Designing a minibinder against a DUF2190 family protein

The target was a DUF2190 family protein, and the sequence used here may be only one domain of it. The binder was a minibinder of 64 residues. All structures and all binding outcomes in these notes were computed, and nothing was measured at the bench, so whether any of these designs truly binds is unknown.

Target sequence: MATRETFTAGQVLTAAEMTNVATAMVAINAQTGTTYTTVLSDDGKLVTCDNASAIALTIPPNSSVAYGIGTQINIMQLGAGTVTITAGAGVTLRSDGSKLKTNAQYAVATCCKIATDTWVVVGNLKA

Starting binder sequence: SDPKVLSVDASGLSDEEILEKVKEALRENGLDPEEIVSMRPFEVRGRRFLMVTLIKDVIAVFLN

Co-folded model of the target and the binder:
């Protein structure tokens, strides 16, 4: 992190200081199962997927979880098991080369909601 | 050249020095540092990482 904020008791925070604090650390949702369906509170978090076996991570349709347009959910393969980013019913996932599996341990991908049931997936992925 | 987790030796380095090493690591791996949108630190299993978000990509950088 290139910039840090220093606070004193009684200080009123500016919008810039609040933005810097909010981007200092990514909040983690630690998952250890072989399946996981993301939830509303995953917005802006890093979902770590820690299992030795293959893991299916599902992005649910808007009818099940009404994420705002522009929602970003970050995914990391923490264990040996490859994470497949999986479309829930009615969901379209768009990625370069149709790659939706994490490429290796510690690979990261970001899912970004661009329309009601359309997400773009970018990151360290393989087919 | 298979893309993998990038690694930067961050021991004793300032944030500015770490940034420059991250940029170098990105270039060495065919990624453009001018496309950096954000870098957010996190820690898992006692290891420090940066989640580096680019315009069309995202990659973890291990801070050794």
């Amino acid at each position: 992190m290139a910039t840090r904020e220093t606070f004193t008791a009684g200080q009123v925070l500016t919008a810039a200081e609040m933005t810097n604090v909010a981007t200092a650390m990514v909040a983690i949702n630690a998952q250890t199962g072989t399946t996981y369906t993301t939830v509303l509170s995953d917005d802006g978090k890093l979902v770590t997927c820690d299992n030795a076996s293959a893991i299916a991570l599902t992005i649910p349709p808007n009818s099940s979880v009404a994420y705002g347009i522009g929602t970003q959910i970050n995914i990391m393969q923490l264990g040996a098991g490859t994470v497949t980013i999986t479309a829930g019913a009615g969901v379209t996932l768009r990625s370069d080369g149709s790659k939706l599996k994490t490429n290796a341990q510690y690979a990261v991908a970001t899912c970004c909601k661009i329309a009601t049931d359309t997400w773009v997936v970018v990151g360290n992925l393989k087919a | 050249s298979d893309p993998k987790v990038l690694s930067v030796d961050a021991s004793g380095l300032s944030d500015e020095e770490i940034l420059e090493k991250v940029k170098e690591a990105l270039r060495e791996n065919g990624l453009d540092p001018e496309e950096i949108v954000s870098m957010r630190p996190f820690e898992v299993r006692g290891r420090r990482f940066l989640m580096v978000t680019l315009i069309k990509d995202v990659i973890a950088v291990f801070l050794n």

The site on the target was built mostly from strands, with loops at its margins. Much of it was hydrophobic: I28, L46, M76, Y106, V108 and V122 on strands, and M25, V26 and L78 in loops. Polar groups were set among these, notably D50, N74 and T110 on strands and N124 in a loop.

The binder met this surface with strands 2, 3 and 4 and the loop at its start. On strand 2, the R40 side chain hydrogen-bonded to the backbone of target M25, P41 paired backbone to backbone with V26, and F42 lay against V26, I28, L46 and M76. V44 touched L78, and nearby R45 formed a salt bridge with D50. On strand 3, R47 hydrogen-bonded to Y106, F49 sat against M76 and Y106, and M51 met V26, N74 and V108. V58 on strand 4 covered V108, A109 and V122, while V5 in the first loop rested on Y106. This design was the first template. Each mutant below was compared with the template of its moment, and replaced it only if it was a better predicted binder.

Mutant 1. The replacements were R40->Q/R47->F, on binder strands 2 and 3. This mutant was a far poorer predicted binder, and the template stayed. R40 had bonded to the backbone of M25 and touched V26, while R47 had bonded to Y106. The model settled on no reliable placement for the mutant, so its new contacts cannot be described. Both replacements removed a positive charge, and shorter, neutral glutamine may have been a weak substitute for R40, but the two effects cannot be separated.

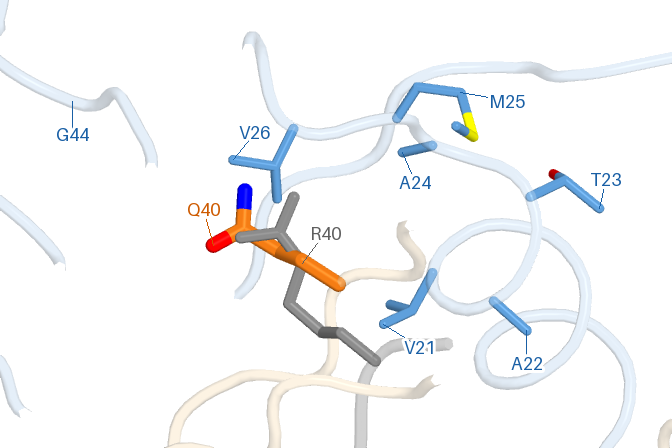
The R40->Q replacement, with the old side chain in gray, the new one in orange and target residues including A24, M25 and V26 in blue. Each close-up shows one of several predicted models, with close polar atoms joined by dashes; only those that persist from model to model count as bonds in the text.

Mutant 2. V58->S, a single replacement on binder strand 4, gave a poorer predicted binder, so the template was kept. V58 had covered target residues V108, A109 and V122. S58 formed a hydrogen bond to T110 instead. Serine is smaller and more polar than valine, and the likely reading is that one new hydrogen bond did not repay the lost hydrophobic contact.

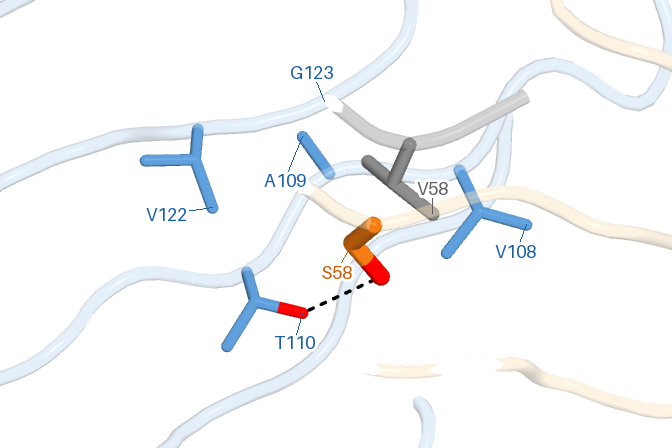
The V58->S replacement beside target residues V108, A109, T110, V122 and G123.

Mutant 3. Next came K4->I/F42->Y, one in the first loop and one on strand 2. The pair made a far poorer predicted binder, and the template did not change. K4 had only brushed N124, whereas F42 had been in broad contact with V26, I28, L46 and M76. Again no dependable placement emerged. Tyrosine adds a polar hydroxyl to phenylalanine's ring, which may have suited those hydrophobic neighbors badly, though K4->I could share the blame.

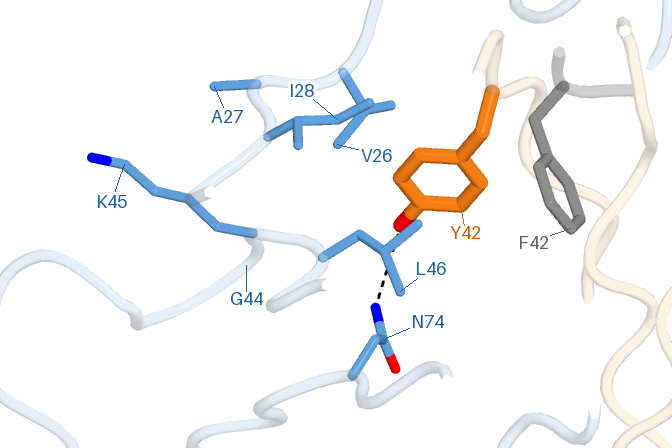
The F42->Y replacement near target residues including V26, I28, L46 and N74.

Mutant 4. With P3->N/V44->I/D57->N, the mutant was about as good a predicted binder as the template, which was retained. I44 kept V44's contact with L78 and added T48. The side chain of N57, on strand 4, hydrogen-bonded to the backbone of N124, where D57 had only grazed V122 and G123. N3 moved from the edge of N103 and N124 to that of Q105. The binder also shifted: V58 gained G123, but F42 lost V26 and R45 lost its contacts with L78. These gains and losses may have roughly cancelled.

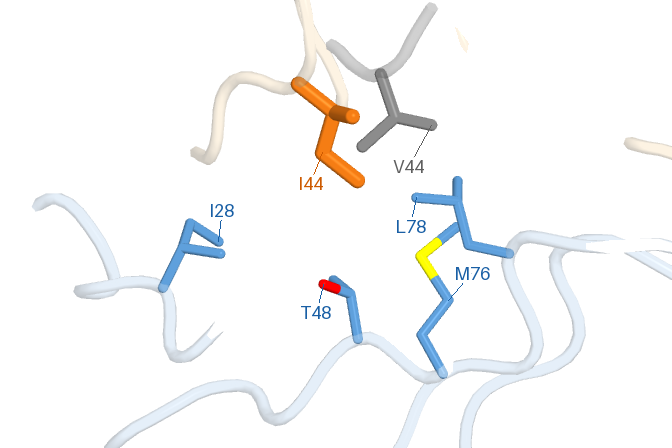
The V44->I replacement beside target residues I28, T48, M76 and L78.

Mutant 5. K4->P/E43->S/D57->E left predicted binding about level, and the template stood. P4 now rested on A104 and A107, where K4 had scarcely met N124. E57 touched G123, and its side chain hydrogen-bonded to the backbone of N124. The backbone of neighboring P3 also bonded to N124. S43, like E43, only skimmed I28. Why these added contacts brought no net gain is not clear from the model.

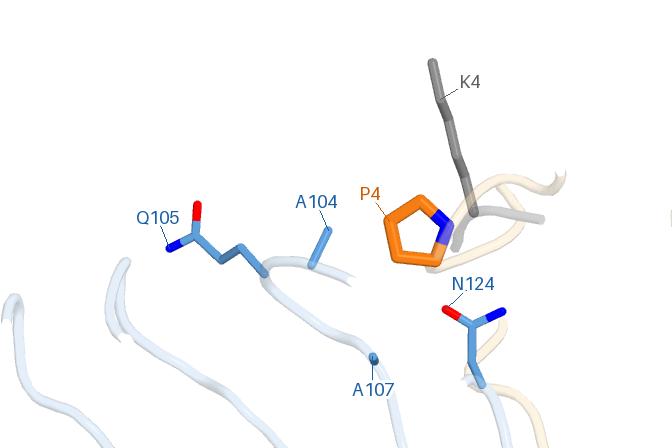
The K4->P replacement near target residues A104, Q105, A107 and N124.

Mutant 6. The replacements K4->G/E16->R produced a better predicted binder, which became the new template. Without a side chain at position 4, the backbone of G4 hydrogen-bonded to target N124, as did the backbone of P3. A60 gained contact with V108, while M51 lost it. Residue 16, on helix 1, had no lasting contact with the target before or after. Glycine's small size may have helped the loop come close, but E16->R was never tested alone, so the credit stays undivided.

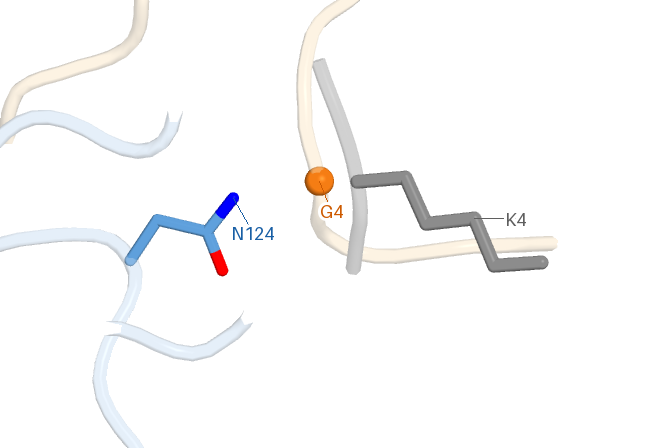
The K4->G replacement at target residue N124, with the old binder laid onto the new pose.

Mutant 7. R40->T/P41->Y/F49->Y was a far poorer predicted binder than the template, which was left as it was. The R40 side chain had bonded to the backbone of A24 and M25, P41 had touched M25 and paired with V26, and F49 had lain against M76 and Y106. No trustworthy arrangement was found for the mutant. Threonine is too short to replace arginine's reach, which may be part of the reason, but three central positions changed together.

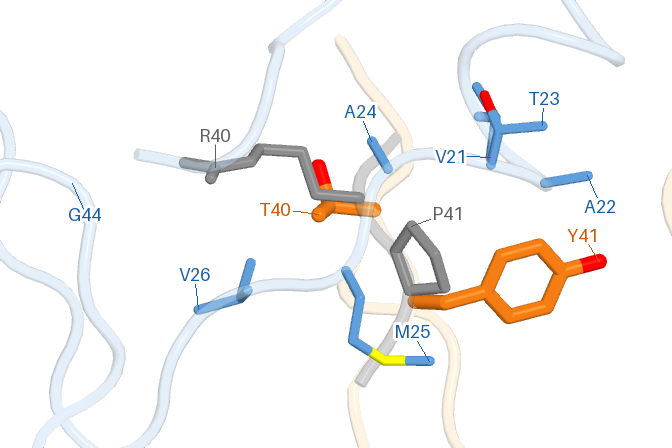
The R40->T and P41->Y replacements beside target residues including A24, M25, V26 and G44.

Mutant 8. A single replacement on strand 3, M51->R, made a far poorer predicted binder. The template was unchanged. M51 had been resting against target N74, and with R51 the model no longer gave a dependable placement. Because nothing else was altered, the loss belongs to this position. A likely reason is that a charged side chain was poorly tolerated where uncharged, flexible methionine had fitted.

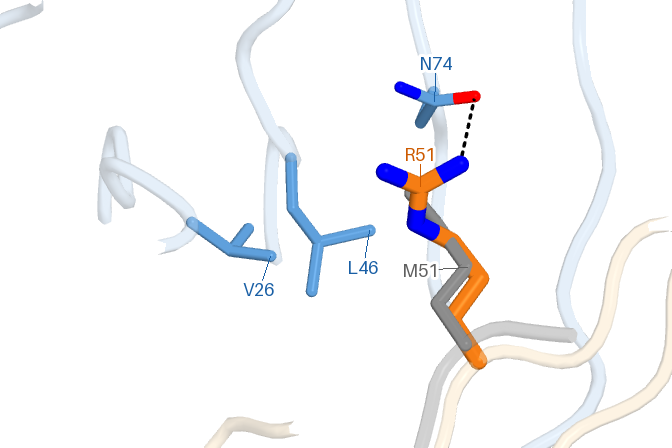
The M51->R replacement near target residues V26, L46 and N74.

Mutant 9. E43->D/F49->L/V58->A was also a far poorer predicted binder, so the template carried on. L49 only skimmed M76, whereas F49 had covered M76 and Y106. A58 lost the side-chain contacts with V108, A109 and V122, though its backbone paired with N124. The binder shifted, R40 lost its bonds to the backbone of A24 and M25, and F42 lost M76. D15, P41 and M51 gained contacts with M18, V21 and V108. Lost hydrophobic cover at 49 and 58 is a reasonable explanation, without saying which mattered more. D43 stayed marginal to I28.

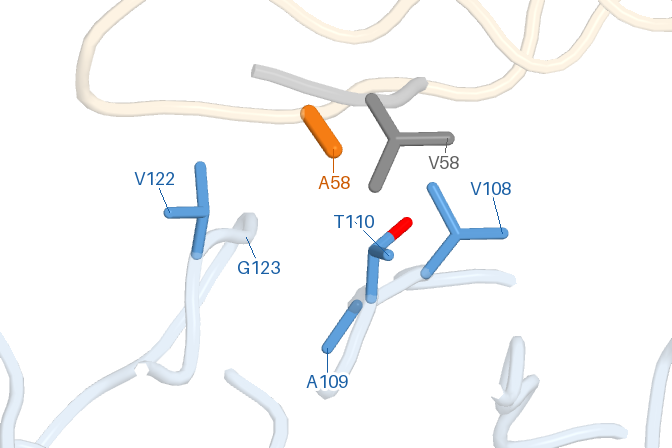
The V58->A replacement beside target residues V108, A109, T110, V122 and G123.

Mutant 10. The replacements were L19->V/F42->Y/A60->S, and the result was a far poorer predicted binder; the template remained. The contacts do not explain so large a drop. Y42 still touched I28, L46 and M76 and even regained V26, S60 kept V108, and R40 bonded to the backbone of G44. The P3 backbone did lose N124, and residue 19, on helix 1, never held the target. The polar hydroxyl of Y42 among hydrophobic residues is a possible cost, but it was not isolated.

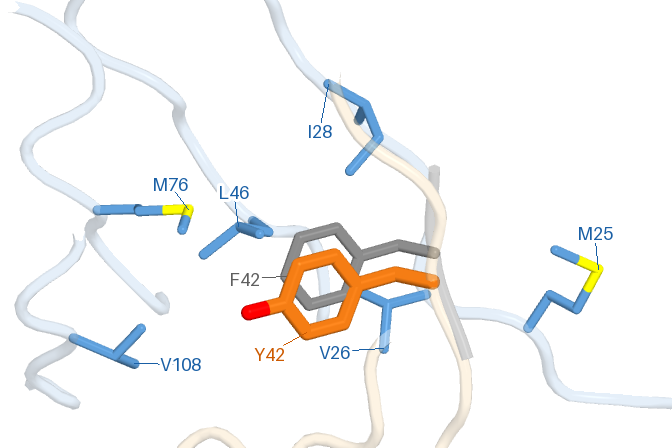
The F42->Y replacement near target residues including V26, I28, L46, M76 and V108.

Mutant 11. V5->S, alone in the first loop, gave a better predicted binder and so a new template. V5 had rested on target Y106. S5 made only slight contact with Q105, Y106 and N124, while R47 now lay against Y106. Serine is smaller than valine, and one inference is that it left more room for R47 on the tyrosine ring. Here a direct hydrophobic contact was given up without harm to the prediction.

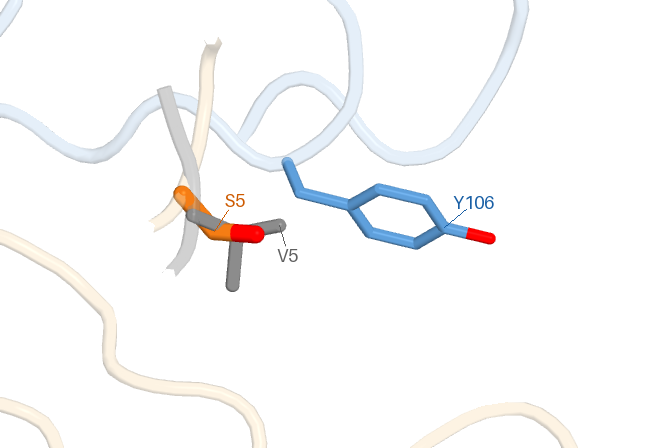
The V5->S replacement beside target residue Y106.

Mutant 12. For M39->I, on strand 2, predicted binding was practically unchanged, and the template was kept. M39 had merely grazed V21, while I39 made firmer contact with M18 and V21. Both side chains are hydrophobic, which may be why the exchange was tolerated. The extra contact did not show up as a gain.

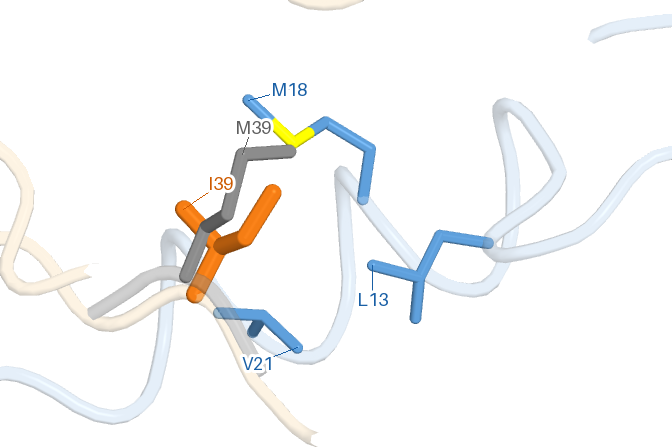
The M39->I replacement near target residues M18 and V21, with L13 also drawn.

Mutant 13. E43->A, another single replacement on strand 2, was neither a better nor a poorer predicted binder to any clear degree. The template stayed. E43 and A43 alike came only marginally near I28. Removing the negative charge made little difference, presumably because that side chain had no firm partner on the target.

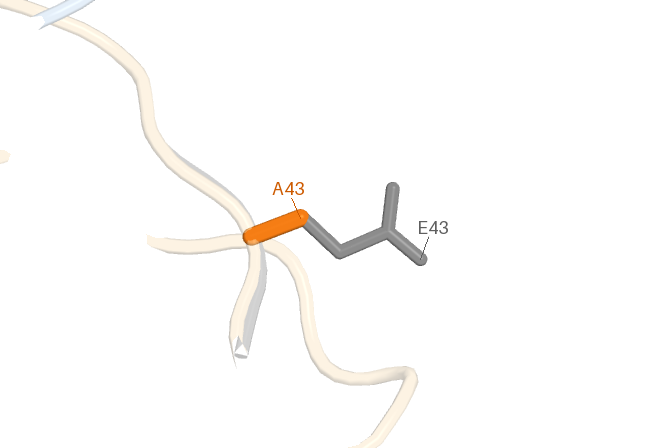
The E43->A replacement, with no target residue close enough to be drawn.

Mutant 14. T53->R/K56->N/D57->N gave a better predicted binder, and it became the template. T53, on strand 3, had held no steady contact. R53 hydrogen-bonded to N74 and T110 and lay against T110. The N57 side chain bonded to the backbone of G123, where D57 had only brushed V122, G123 and N124. N56 was as marginal to V122 as K56 had been. Arginine's length and polarity plausibly helped it reach polar partners, but the three replacements were not separated.

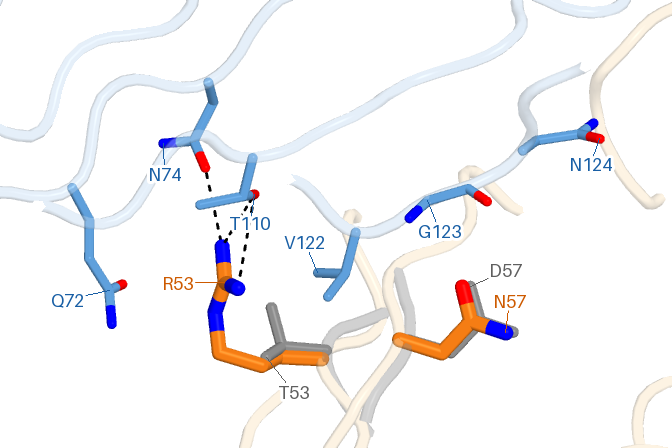
The T53->R and D57->N replacements beside target residues including N74, T110, G123 and N124.

Mutant 15. F49->M/A60->L turned out a far poorer predicted binder, and the template was not replaced. M49 kept Y106 but lost M76, while L60 spread over M76, Y106 and V108. The binder shifted: the G4 backbone lost N124 and R47 lost Y106, although R40, M51 and F62 gained contacts with G44, V108 and Y106. Leucine is bulkier than alanine and may have disturbed the fit, but the loss of F49's aromatic ring is an equally open explanation.

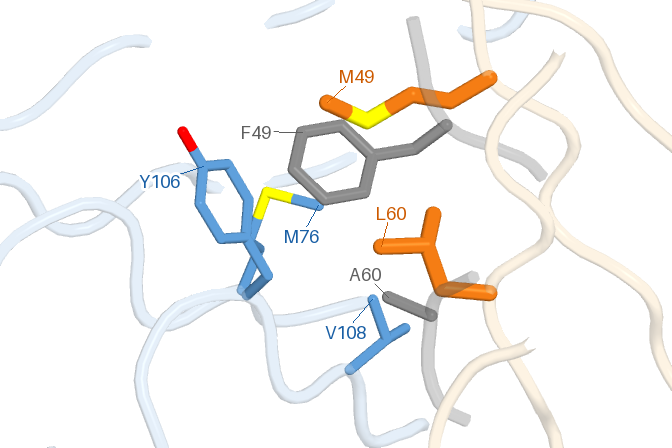
The F49->M and A60->L replacements near target residues M76, Y106 and V108.

Mutant 16. V58->S/A60->S, both on strand 4, was about equal to the template as a predicted binder, so the template was retained. S58 lost V108 but kept A109 and V122 and bonded to T110. The S60 side chain bonded to the backbone of Y106 while still touching V108. R40 gained a bond to the backbone of G44, but R53 lost its bonds to N74 and T110. The new polar contacts may have offset the losses, which would fit the poorer result for V58->S alone.

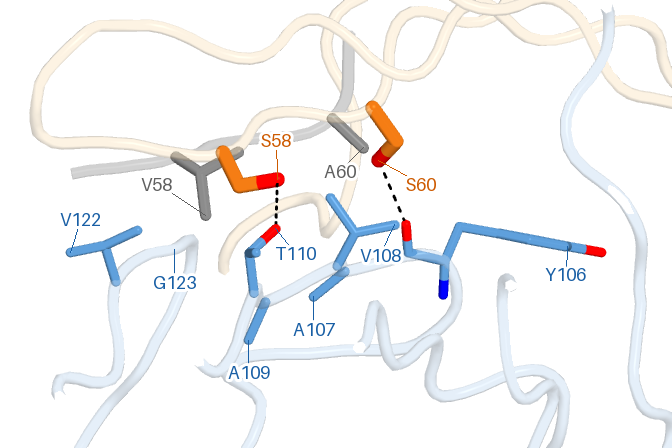
The V58->S and A60->S replacements beside target residues including Y106, V108, A109, T110 and V122.

The best design was therefore mutant 14, which carried K4->G/V5->S/E16->R/T53->R/K56->N/D57->N relative to the start. It was a far better predicted binder than the starting design, and its modelled placement on the target was confident.

Final binder sequence: SDPGSLSVDASGLSDREILEKVKEALRENGLDPEEIVSMRPFEVRGRRFLMVRLINNVIAVFLN

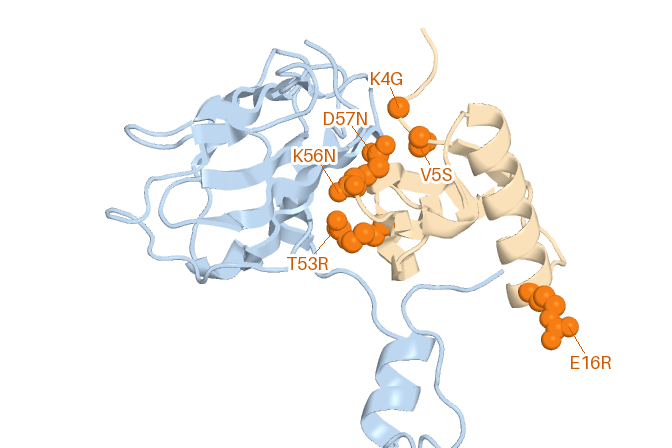
The whole final complex, with the target in pale blue, the binder in pale orange and the side chains that differ from the start as orange spheres.

What does this target want from a binder? The predictions favor a hydrophobic center on the binder's strands. Position 42 faces I28, L46 and M76, and phenylalanine is the safer choice: both sets containing tyrosine there fell far behind, though never with tyrosine alone. Position 49 likewise favors phenylalanine against M76 and Y106, since sets with tyrosine, leucine or methionine all did far worse. Position 51 should stay uncharged, and here the evidence is direct, because arginine alone was strongly unfavorable.

On strand 4, position 58 leans toward valine over V108, A109 and V122. Serine alone was poorer, yet serine at both 58 and 60 was tolerated in the later template. Position 60 seems to want a small side chain: alanine served well, while leucine appeared only in a far poorer pair.

Polar side chains belong around this center, where they can find partners. Arginine at 40 reaches the backbone near M25, and sets that replaced it did far worse. Arginine at 53 can meet N74 and T110, and asparagine at 57 the backbone of G123, though their shares of the gain are unknown. In the first loop, serine at 5 was favored on its own, and glycine at 4 was favored together with arginine at 16. Positions 39 and 43 matter little, as single replacements there changed almost nothing.

The predictions therefore advise against placing charge at 51, adding a hydroxyl at 42, shrinking or reshaping the aromatic at 49, or counting contacts as if each were a gain.